# Mutating a nanobody against a pentapeptide repeat protein

The target is a pentapeptide repeat-containing protein from Nostoc sphaeroides.

Target sequence: MRPHTAFRLCLYSSQKLQGANLVGALLFEVDLSEADLTGVDLTEAHLEKASLQGATLKGASFDSAELLQTNLSGADLTRADLSFTRLKEAIIFDTKFQDACYNRLTKFSQGFDPVSAGMRWIDID

Starting nanobody (the binder), numbered sequentially rather than by an antibody scheme: QVQLQESGGGLVQAGGSLRLSCAASGSIGIIDLMGWYRQAPGKQREFVAISIGDFISYAGSVKGRFTISRDNAKNTVYLQMNSLEPEDTAVYYCNVLHNGRTYWGQGTQVTVSA

Predicted structure:
């Protein structure tokens, strides 16, 4: 089930950011540390065990992406779309989530509080 | 539809070099991602190198020895493998992402003897 047009507002400014189209990409174990991935579309991507340590991911979409055990330490996910994203066991030390979007199907690492992290809830019902 | 043609594998002694290539063909425009994975006997397929536009990344075990490059006019990705070690023995697979679909090559065997 895909979100309605309202979920496009998770990217703030409604602007179309420059970035590679990586929809559905297989990126398991890839080292993307320190990469500038601003505005990249990672919808449905597979990033299991990948490293995004210190990466810039402002406004990136992770809609329905798999981030099991992904290293996001120090990454900047400001205004990213984390709708339906599976972040179980992801490493999120010093990760910025300000204004990133999530919904009831987003799966976070144990003990993570998206509200305290400054994330925005998106009602998909 | 994308078709991948891999070449360049073979048998080489430790310390030697091989160059793999993978040409993508079909009715395709620009390819966003091209890369290499490998699978050794009894092991899971693992990442080797990737090119996403101008961004390039390597697995730690091959950094400094392997070089990925691409020729966008030919939609071809290359893997130059120098200072090969027996632990590099594996089937190497080309990986391409185009229009949200992933394509794999048939695999090419690289065997590094001591």
């Amino acid at each position: 089930m895909r979100p309605h047009t309202a979920f496009r507002l998770c990217l703030y400014s409604s602007q179309k950011l420059q970035g590679a189209n990586l929809v559905g990409a297989l990126l398991f174990e890839v080292d993307l540390s320190e990469a500038d991935l601003t505005g990249v579309d990672l919808t449905e991507a597979h990033l299991e065990k990948a490293s995004l340590q210190g990466a810039t991911l402002k406004g990136a979409s992770f809609d329905s992406a798999e981030l099991l055990q992904t290293n996001l330490s120090g990454a900047d996910l400001t205004r990213a779309d984390l709708s339906f994203t599976r972040l179980k066991e992801a490493i999120i030390f010093d990760t910025k989530f300000q204004d990133a979007c999530y919904n009831r199907l987003t799966k976070f690492s144990q003990g993570f509080d998206p509200v305290s992290a400054g994330m925005r809830w998106i009602d998909i019902d | 539809q994308v078709q991948l043609q891999e070449s360049g594998g073979g048998l080489v002694q430790a310390g030697g070099s091989l160059r793999l290539s993978c040409a993508a063909s079909g009715s395709i425009g620009i390819i966003d991602l091209m890369g290499w994975y490998r699978q050794a006997p009894g092991k899971q397929r693992e990442f080797v190198a990737i090119s996403i536009g101008d961004f390039i990344s390597y697995a730690g075990s091959v950094k400094g020895r392997f070089t990925i490059s691409r020729d966008n006019a030919k939609n071809t990705v290359y893997l130059q493998m120098n200072s090969l070690e027996p632990e590099d023995t594996a089937v190497y697979y080309c990986n391409v992402l185009h229009n949200g679909r992933t394509y794999w090559g048939q695999g090419t065997q690289v065997t590094v003897s001591a």

Nothing here is measured: every structure and every effect on binding is a computed prediction.

## I30S

Does I30S reduce predicted binding to the target?

Result: No, binding holds in the model. Neither isoleucine nor serine at this CDR1 position keeps a steady contact with the target, which probably explains why a small polar side chain can replace a hydrophobic one. The starting design remains the running best.

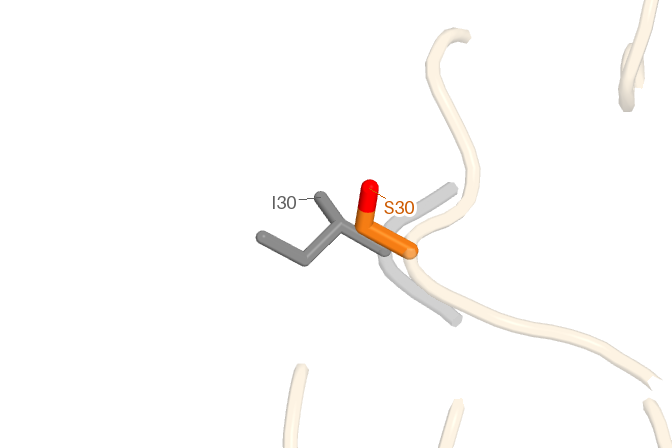
I30S has no target residue near enough to draw; close-ups show the old side chain in gray, the new in orange and target residues in blue. Here and below, any dashes link polar atoms that lie close in one sampled model; the text counts only contacts that most of the models share.

## F55W

Where does the F55W mutant land relative to the running best?

Result: On par in predicted binding. In CDR2, F55 rests against the target's L32 and A35, and tryptophan covers the same residues. The larger ring apparently fits but finds no new partner, so F55 stays.

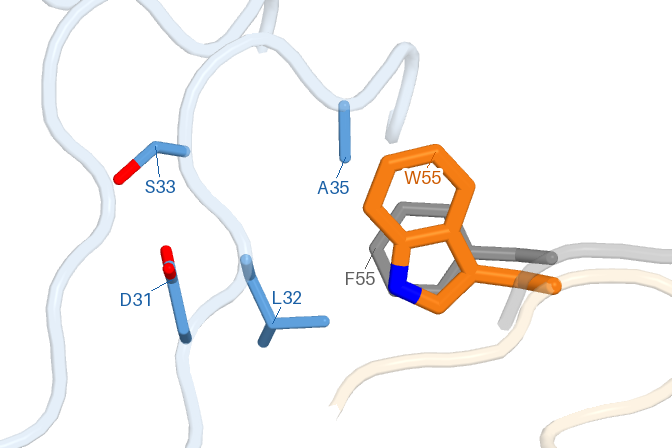
F55W beside target D31, L32, S33 and A35.

## I52V, S57G and N95L

Should I52V with S57G and N95L be considered a gain-of-binding mutant?

Result: No, it loses a great deal of predicted binding, and the model cannot place it reliably on the target. Beforehand, CDR2's I52 lies against target L22, S57 hydrogen-bonds to the backbone of target D31, and CDR3's N95 only grazes target L26. Valine shortens a hydrophobic contact, glycine removes a hydroxyl and loosens the loop, and leucine replaces a polar amide. Any of these could contribute, and none is kept.

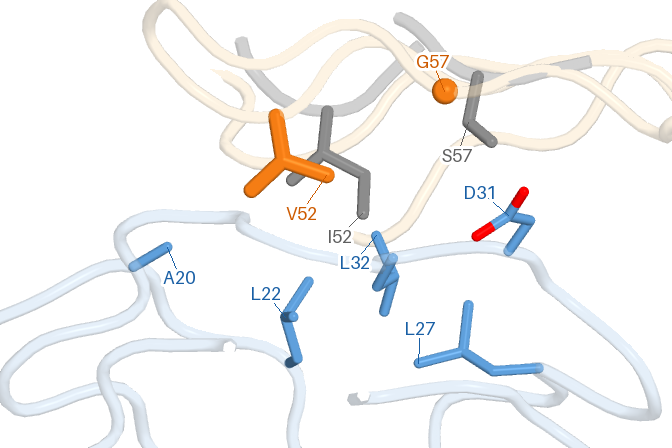
I52V and S57G with target A20, L22, L27, D31 and L32.

## T102S

Does T102S reduce predicted binding?

Result: No, it increases it. T102 in CDR3 packs against target L26. Serine keeps that contact and adds a hydrogen bond to the backbone of target G24. Losing threonine's methyl group may free the hydroxyl to turn toward the backbone. This mutant becomes the running best.

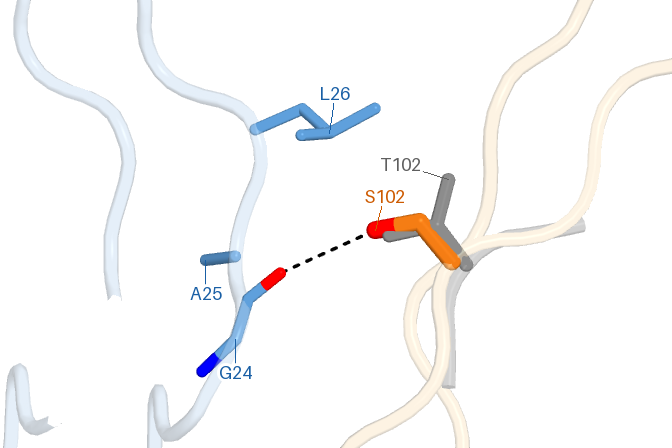
T102S next to target G24, A25 and L26.

## G100E

Where does G100E land relative to the running best?

Result: Above it, with stronger predicted binding. G100 in CDR3 merely brushes the target's V23 and G24. Glutamate lays its side chain against V23 and hydrogen-bonds to target N21, so the gain plausibly comes from reaching surface that glycine cannot. G100E joins T102S in the running best.

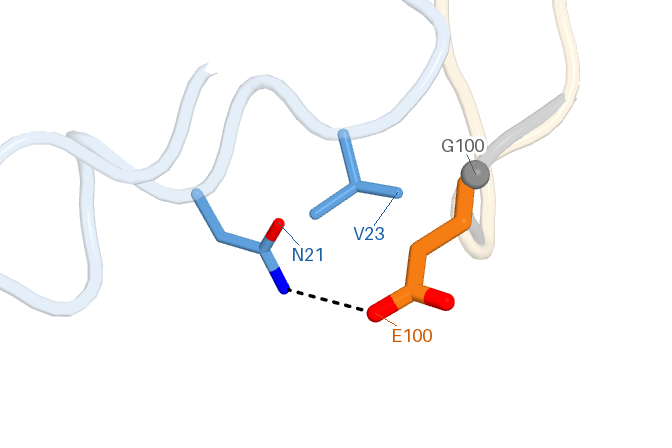
G100E with target N21 and V23.

## F55Y

Should F55Y be considered a gain-of-binding mutation?

Result: No, its predicted effect is neutral. Tyrosine sits on target L32 and A35 just as phenylalanine does, and its hydroxyl picks up no hydrogen bond to the target. Together with F55W, this suggests that the patch accepts aromatic rings without much preference among them. F55 is retained.

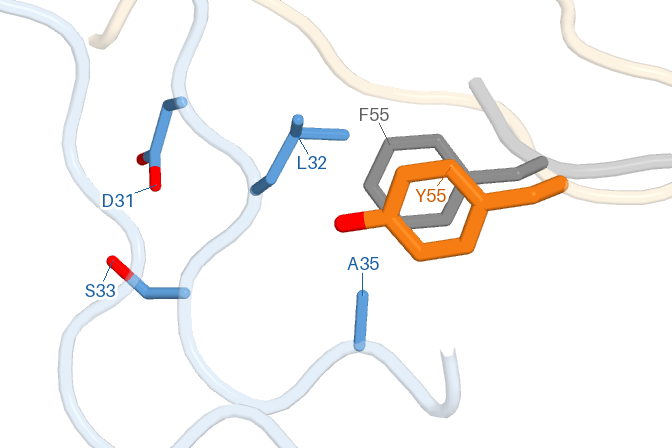
F55Y beside target D31, L32, S33 and A35.

## F55Y, L97D and S102N

Does combining F55Y, L97D and S102N reduce predicted binding?

Result: Yes, it reduces it sharply, leaving no dependable model of the complex. F55Y is harmless alone, which points toward the CDR3 mutations. In the running best, L97 contacts target L22 and A25, while S102 bonds to the target's G24 backbone. Aspartate at 97 would press a charge against nonpolar side chains, making it a likely culprit, though it is not tested alone. The running best is unchanged.

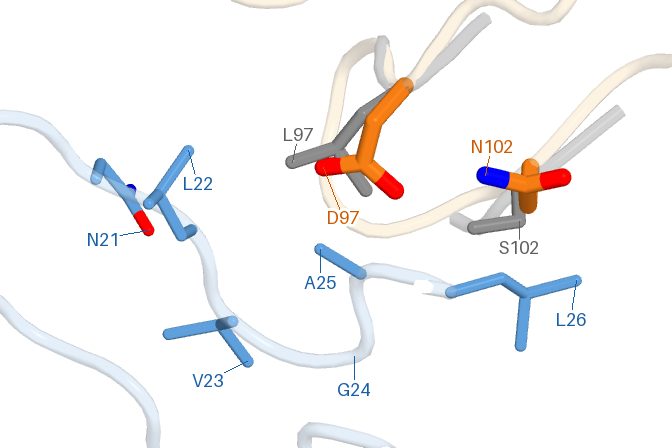
L97D and S102N along target residues N21 to L26.

## S57N

Where does S57N land relative to the running best?

Result: Below it, with weaker predicted binding. Asparagine preserves this CDR2 position's hydrogen bond to the backbone of target D31 and also packs against that residue. The contacts do not explain the loss. S57 stays in the running best.

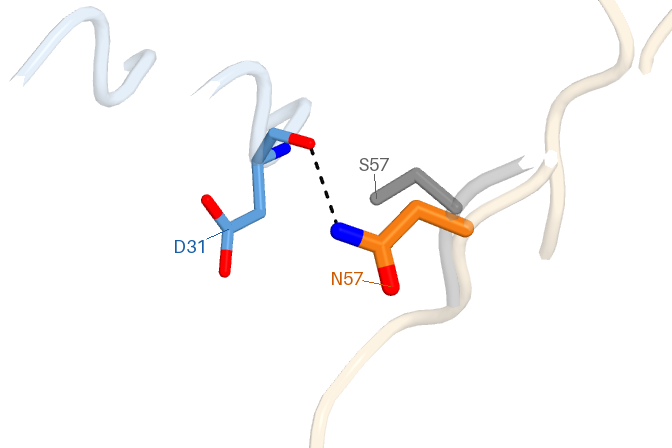
S57N next to target D31.

## S57N, Y58A and L97A

Should S57N with Y58A and L97A be considered a gain-of-binding mutant?

Result: Yes, it is predicted to gain binding. N57 keeps serine's bond to the backbone of target D31, packs against that residue and now hydrogen-bonds to its side chain too, as suits an amide facing a carboxylate. In CDR2, Y58 has no lasting target contact, whereas A58 just reaches D31. In CDR3, A97 keeps leucine's contact with target A25 but gives up target L22.

Other contacts shift as well. The binder's D32 settles against target A20, and its I50 and I52 reach target L32. Meanwhile, binder F47 loses a backbone hydrogen bond to target E29, and binder E100 loses its bond to target N21.

Since S57N alone is unfavorable, the smaller side chains may let the nanobody seat itself differently, but no single mutation can take the credit. All three enter the running best.

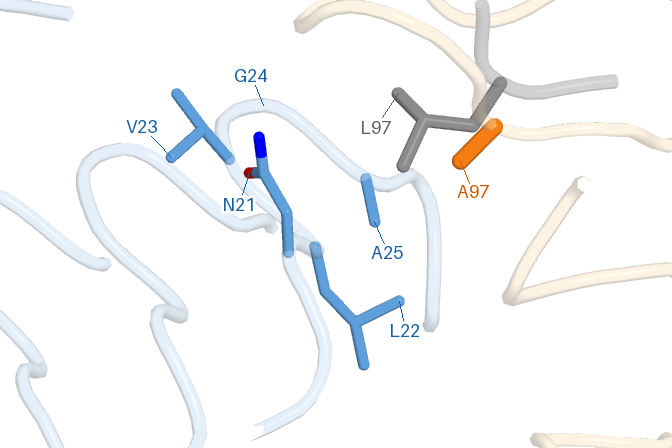
L97A with target residues N21 to A25.

## I50F

Does I50F reduce predicted binding?

Result: Yes, severely, and no convincing bound arrangement emerges. I50 in CDR2 nestles against target V30 and L32. Phenylalanine is also hydrophobic, so the likely problem is shape: a broad, rigid ring may not fit where isoleucine does. I50 stays.

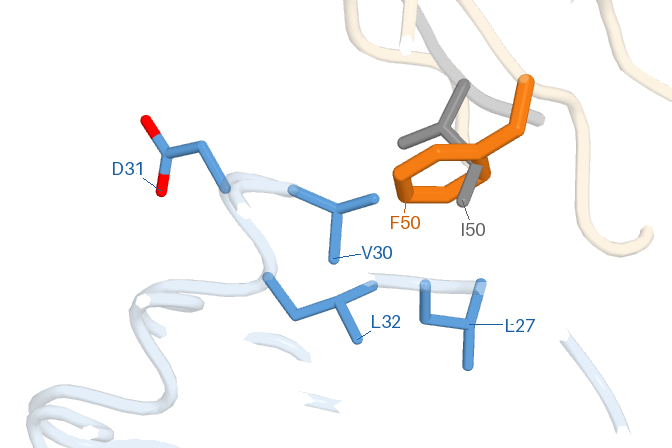
I50F among target L27, V30, D31 and L32.

## D32A

Where does D32A land relative to the running best?

Result: On par, according to the model. The binder's D32, in CDR1, touches target A20 and hydrogen-bonds to the backbone of target N21. Alanine loses the bond and only skims target A20, N21 and L22. That bond may be worth little, perhaps because aspartate gives up favorable contacts with water to make it. D32 is retained.

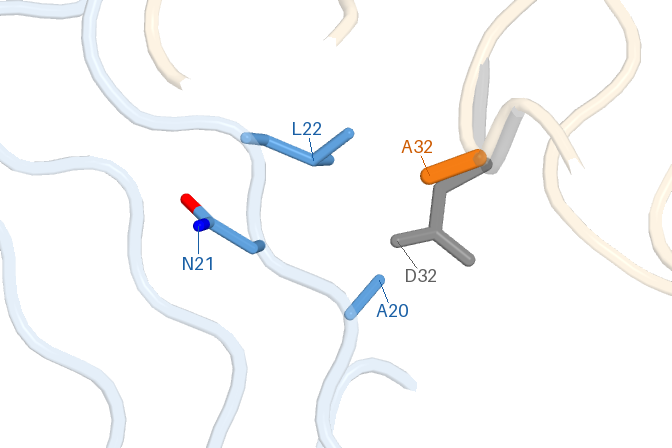
D32A near target A20, N21 and L22.

## F55M, N57R and R101W

Should F55M with N57R and R101W be considered a gain-of-binding mutant?

Result: No, predicted binding falls steeply, and its position on the target becomes uncertain. Methionine removes the ring lying on target L32 and A35. Arginine might seem a match for the acidic target D31, but it is much longer than the asparagine bonded there. Tryptophan adds a bulky ring in CDR3, where R101 hardly meets target V23. These effects cannot be separated, and all three mutations are dropped.

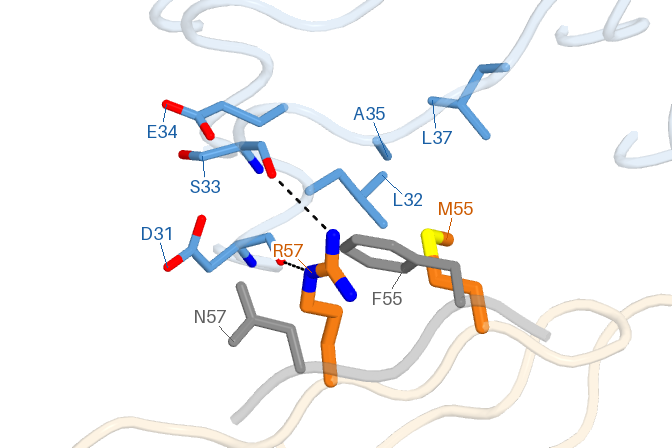
F55M and N57R with target D31 to A35 and L37.

## S102N

Does S102N reduce predicted binding?

Result: No, binding is expected to hold. In the current running best, S102 hydrogen-bonds to the backbone of target G24 and L26 and leans on L26. Asparagine does the same and also contacts target A25, while binder N57 loses its packing against target D31. S102 stays. This tolerance adds suspicion to L97D in the earlier triple mutant, although the surrounding design has since changed.

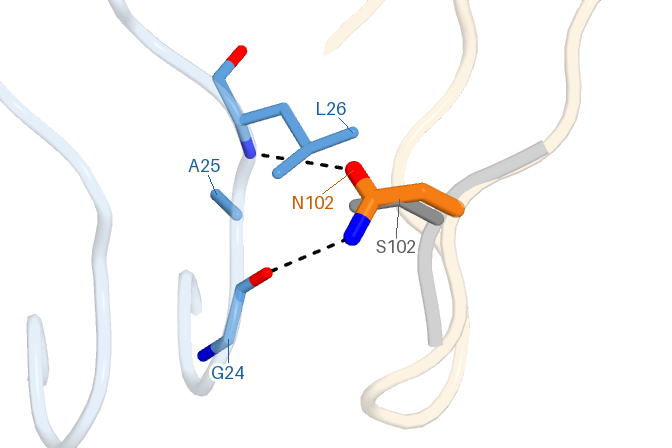
S102N next to target G24, A25 and L26.

## D32T, N57H and A58N

Where does the D32T, N57H and A58N mutant land relative to the running best?

Result: Far below it in predicted binding, with no trustworthy placement on the target. Binder position 32 tolerates alanine, though branched threonine could behave differently beside target A20 and N21. Histidine may disrupt N57's hydrogen bonds to target D31, and asparagine at 58 adds bulk near that same residue. The cause remains unresolved, and none is carried forward.

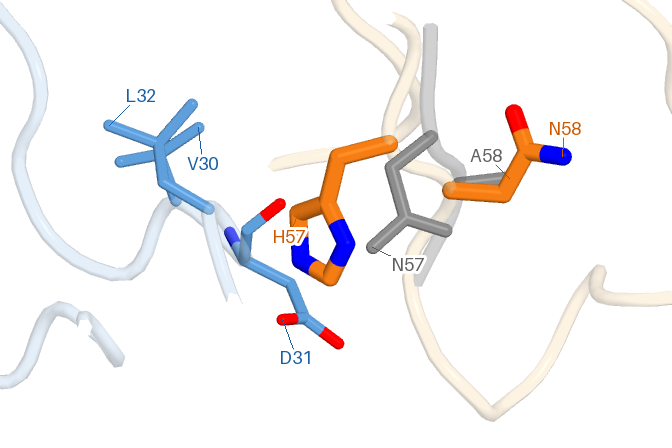
N57H and A58N, laid onto the earlier design's pose, with target V30, D31 and L32.

## N57D, N95R and S102K

Should N57D with N95R and S102K be considered a gain-of-binding mutant?

Result: No, the predicted loss is large, and the model finds no reliable way to dock it. Aspartate at 57 would face the like charge of target D31. Arginine and lysine put long, positive side chains near the hydrophobic target L26, which N95 grazes and S102 packs against. Each is a plausible liability, but none is isolated. The running best stands.

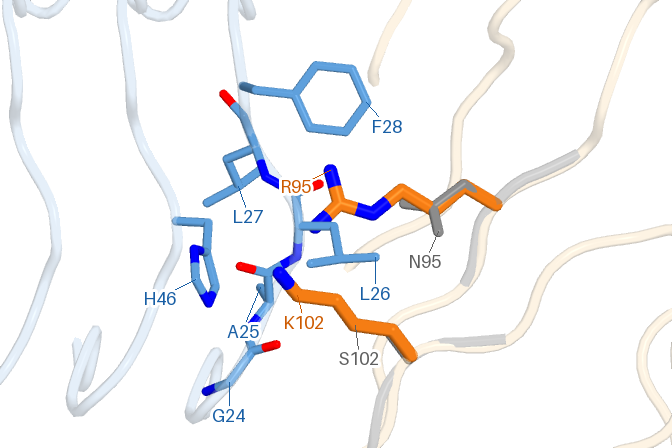
S102K and N95R, laid onto the earlier design's pose, with target G24 to F28 and H46.

## E100R

Does E100R reduce predicted binding?

Result: Yes, it reduces it. Both side chains lie against target V23, and glutamate's bond to target N21 is already gone, so the contacts do not account for the difference. The reversed charge or extra length may matter. E100 stays.

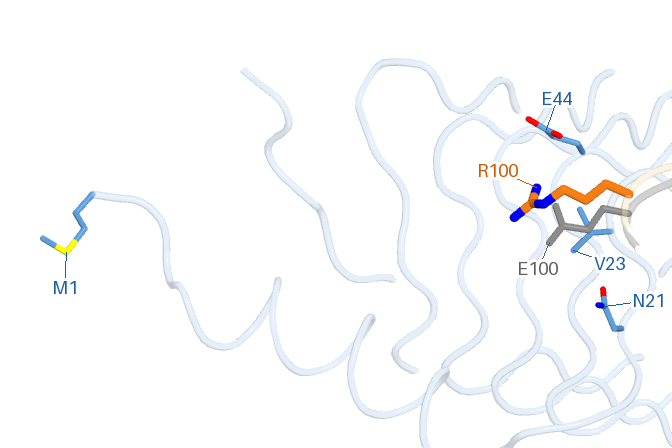
E100R with target M1, N21, V23 and E44.

## The overall best design

The best design carries S57N, Y58A, L97A, G100E and T102S. It is predicted to bind far better than the starting nanobody, and its interface is modelled with confidence.

Final sequence: QVQLQESGGGLVQAGGSLRLSCAASGSIGIIDLMGWYRQAPGKQREFVAISIGDFINAAGSVKGRFTISRDNAKNTVYLQMNSLEPEDTAVYYCNVAHNERSYWGQGTQVTVSA

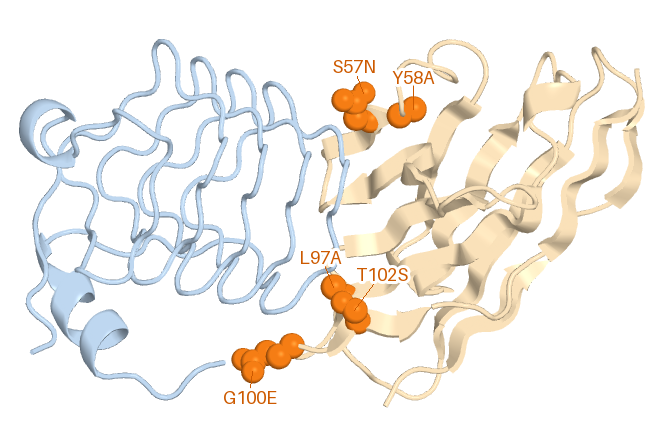
The final complex, with the target in pale blue, the binder in pale orange and the side chains that differ from the start as orange spheres.

## What this target wants from a binder

The predictions favor hydrophobic cover along the target's loop residues A20 to A35. Binder L33 meets target L22 and L27, I50 meets V30 and L32, and I52 meets L22 and L32. Any of the aromatics tried at binder position 55 serves for target L32 and A35. The framework, never mutated here, also takes part: Y37 and W104 contact target F28, F47 spans target E29 to D31, and K63 forms a salt bridge with D31.

Among the polar positions, the model prefers serine or asparagine at 102 for bonding to the target backbone, and glutamate over glycine or arginine at 100, beside target V23. Asparagine at 57 suits target D31, but is favored only in the company of alanines at 58 and 97. The binder's positions 30 and 32 appear more forgiving.

The predictions argue against phenylalanine at 50 and arginine at 100. More tentatively, since the evidence comes from combined mutations, they discourage charges at 95, 97 and 102, and bulky or acidic replacements at 57.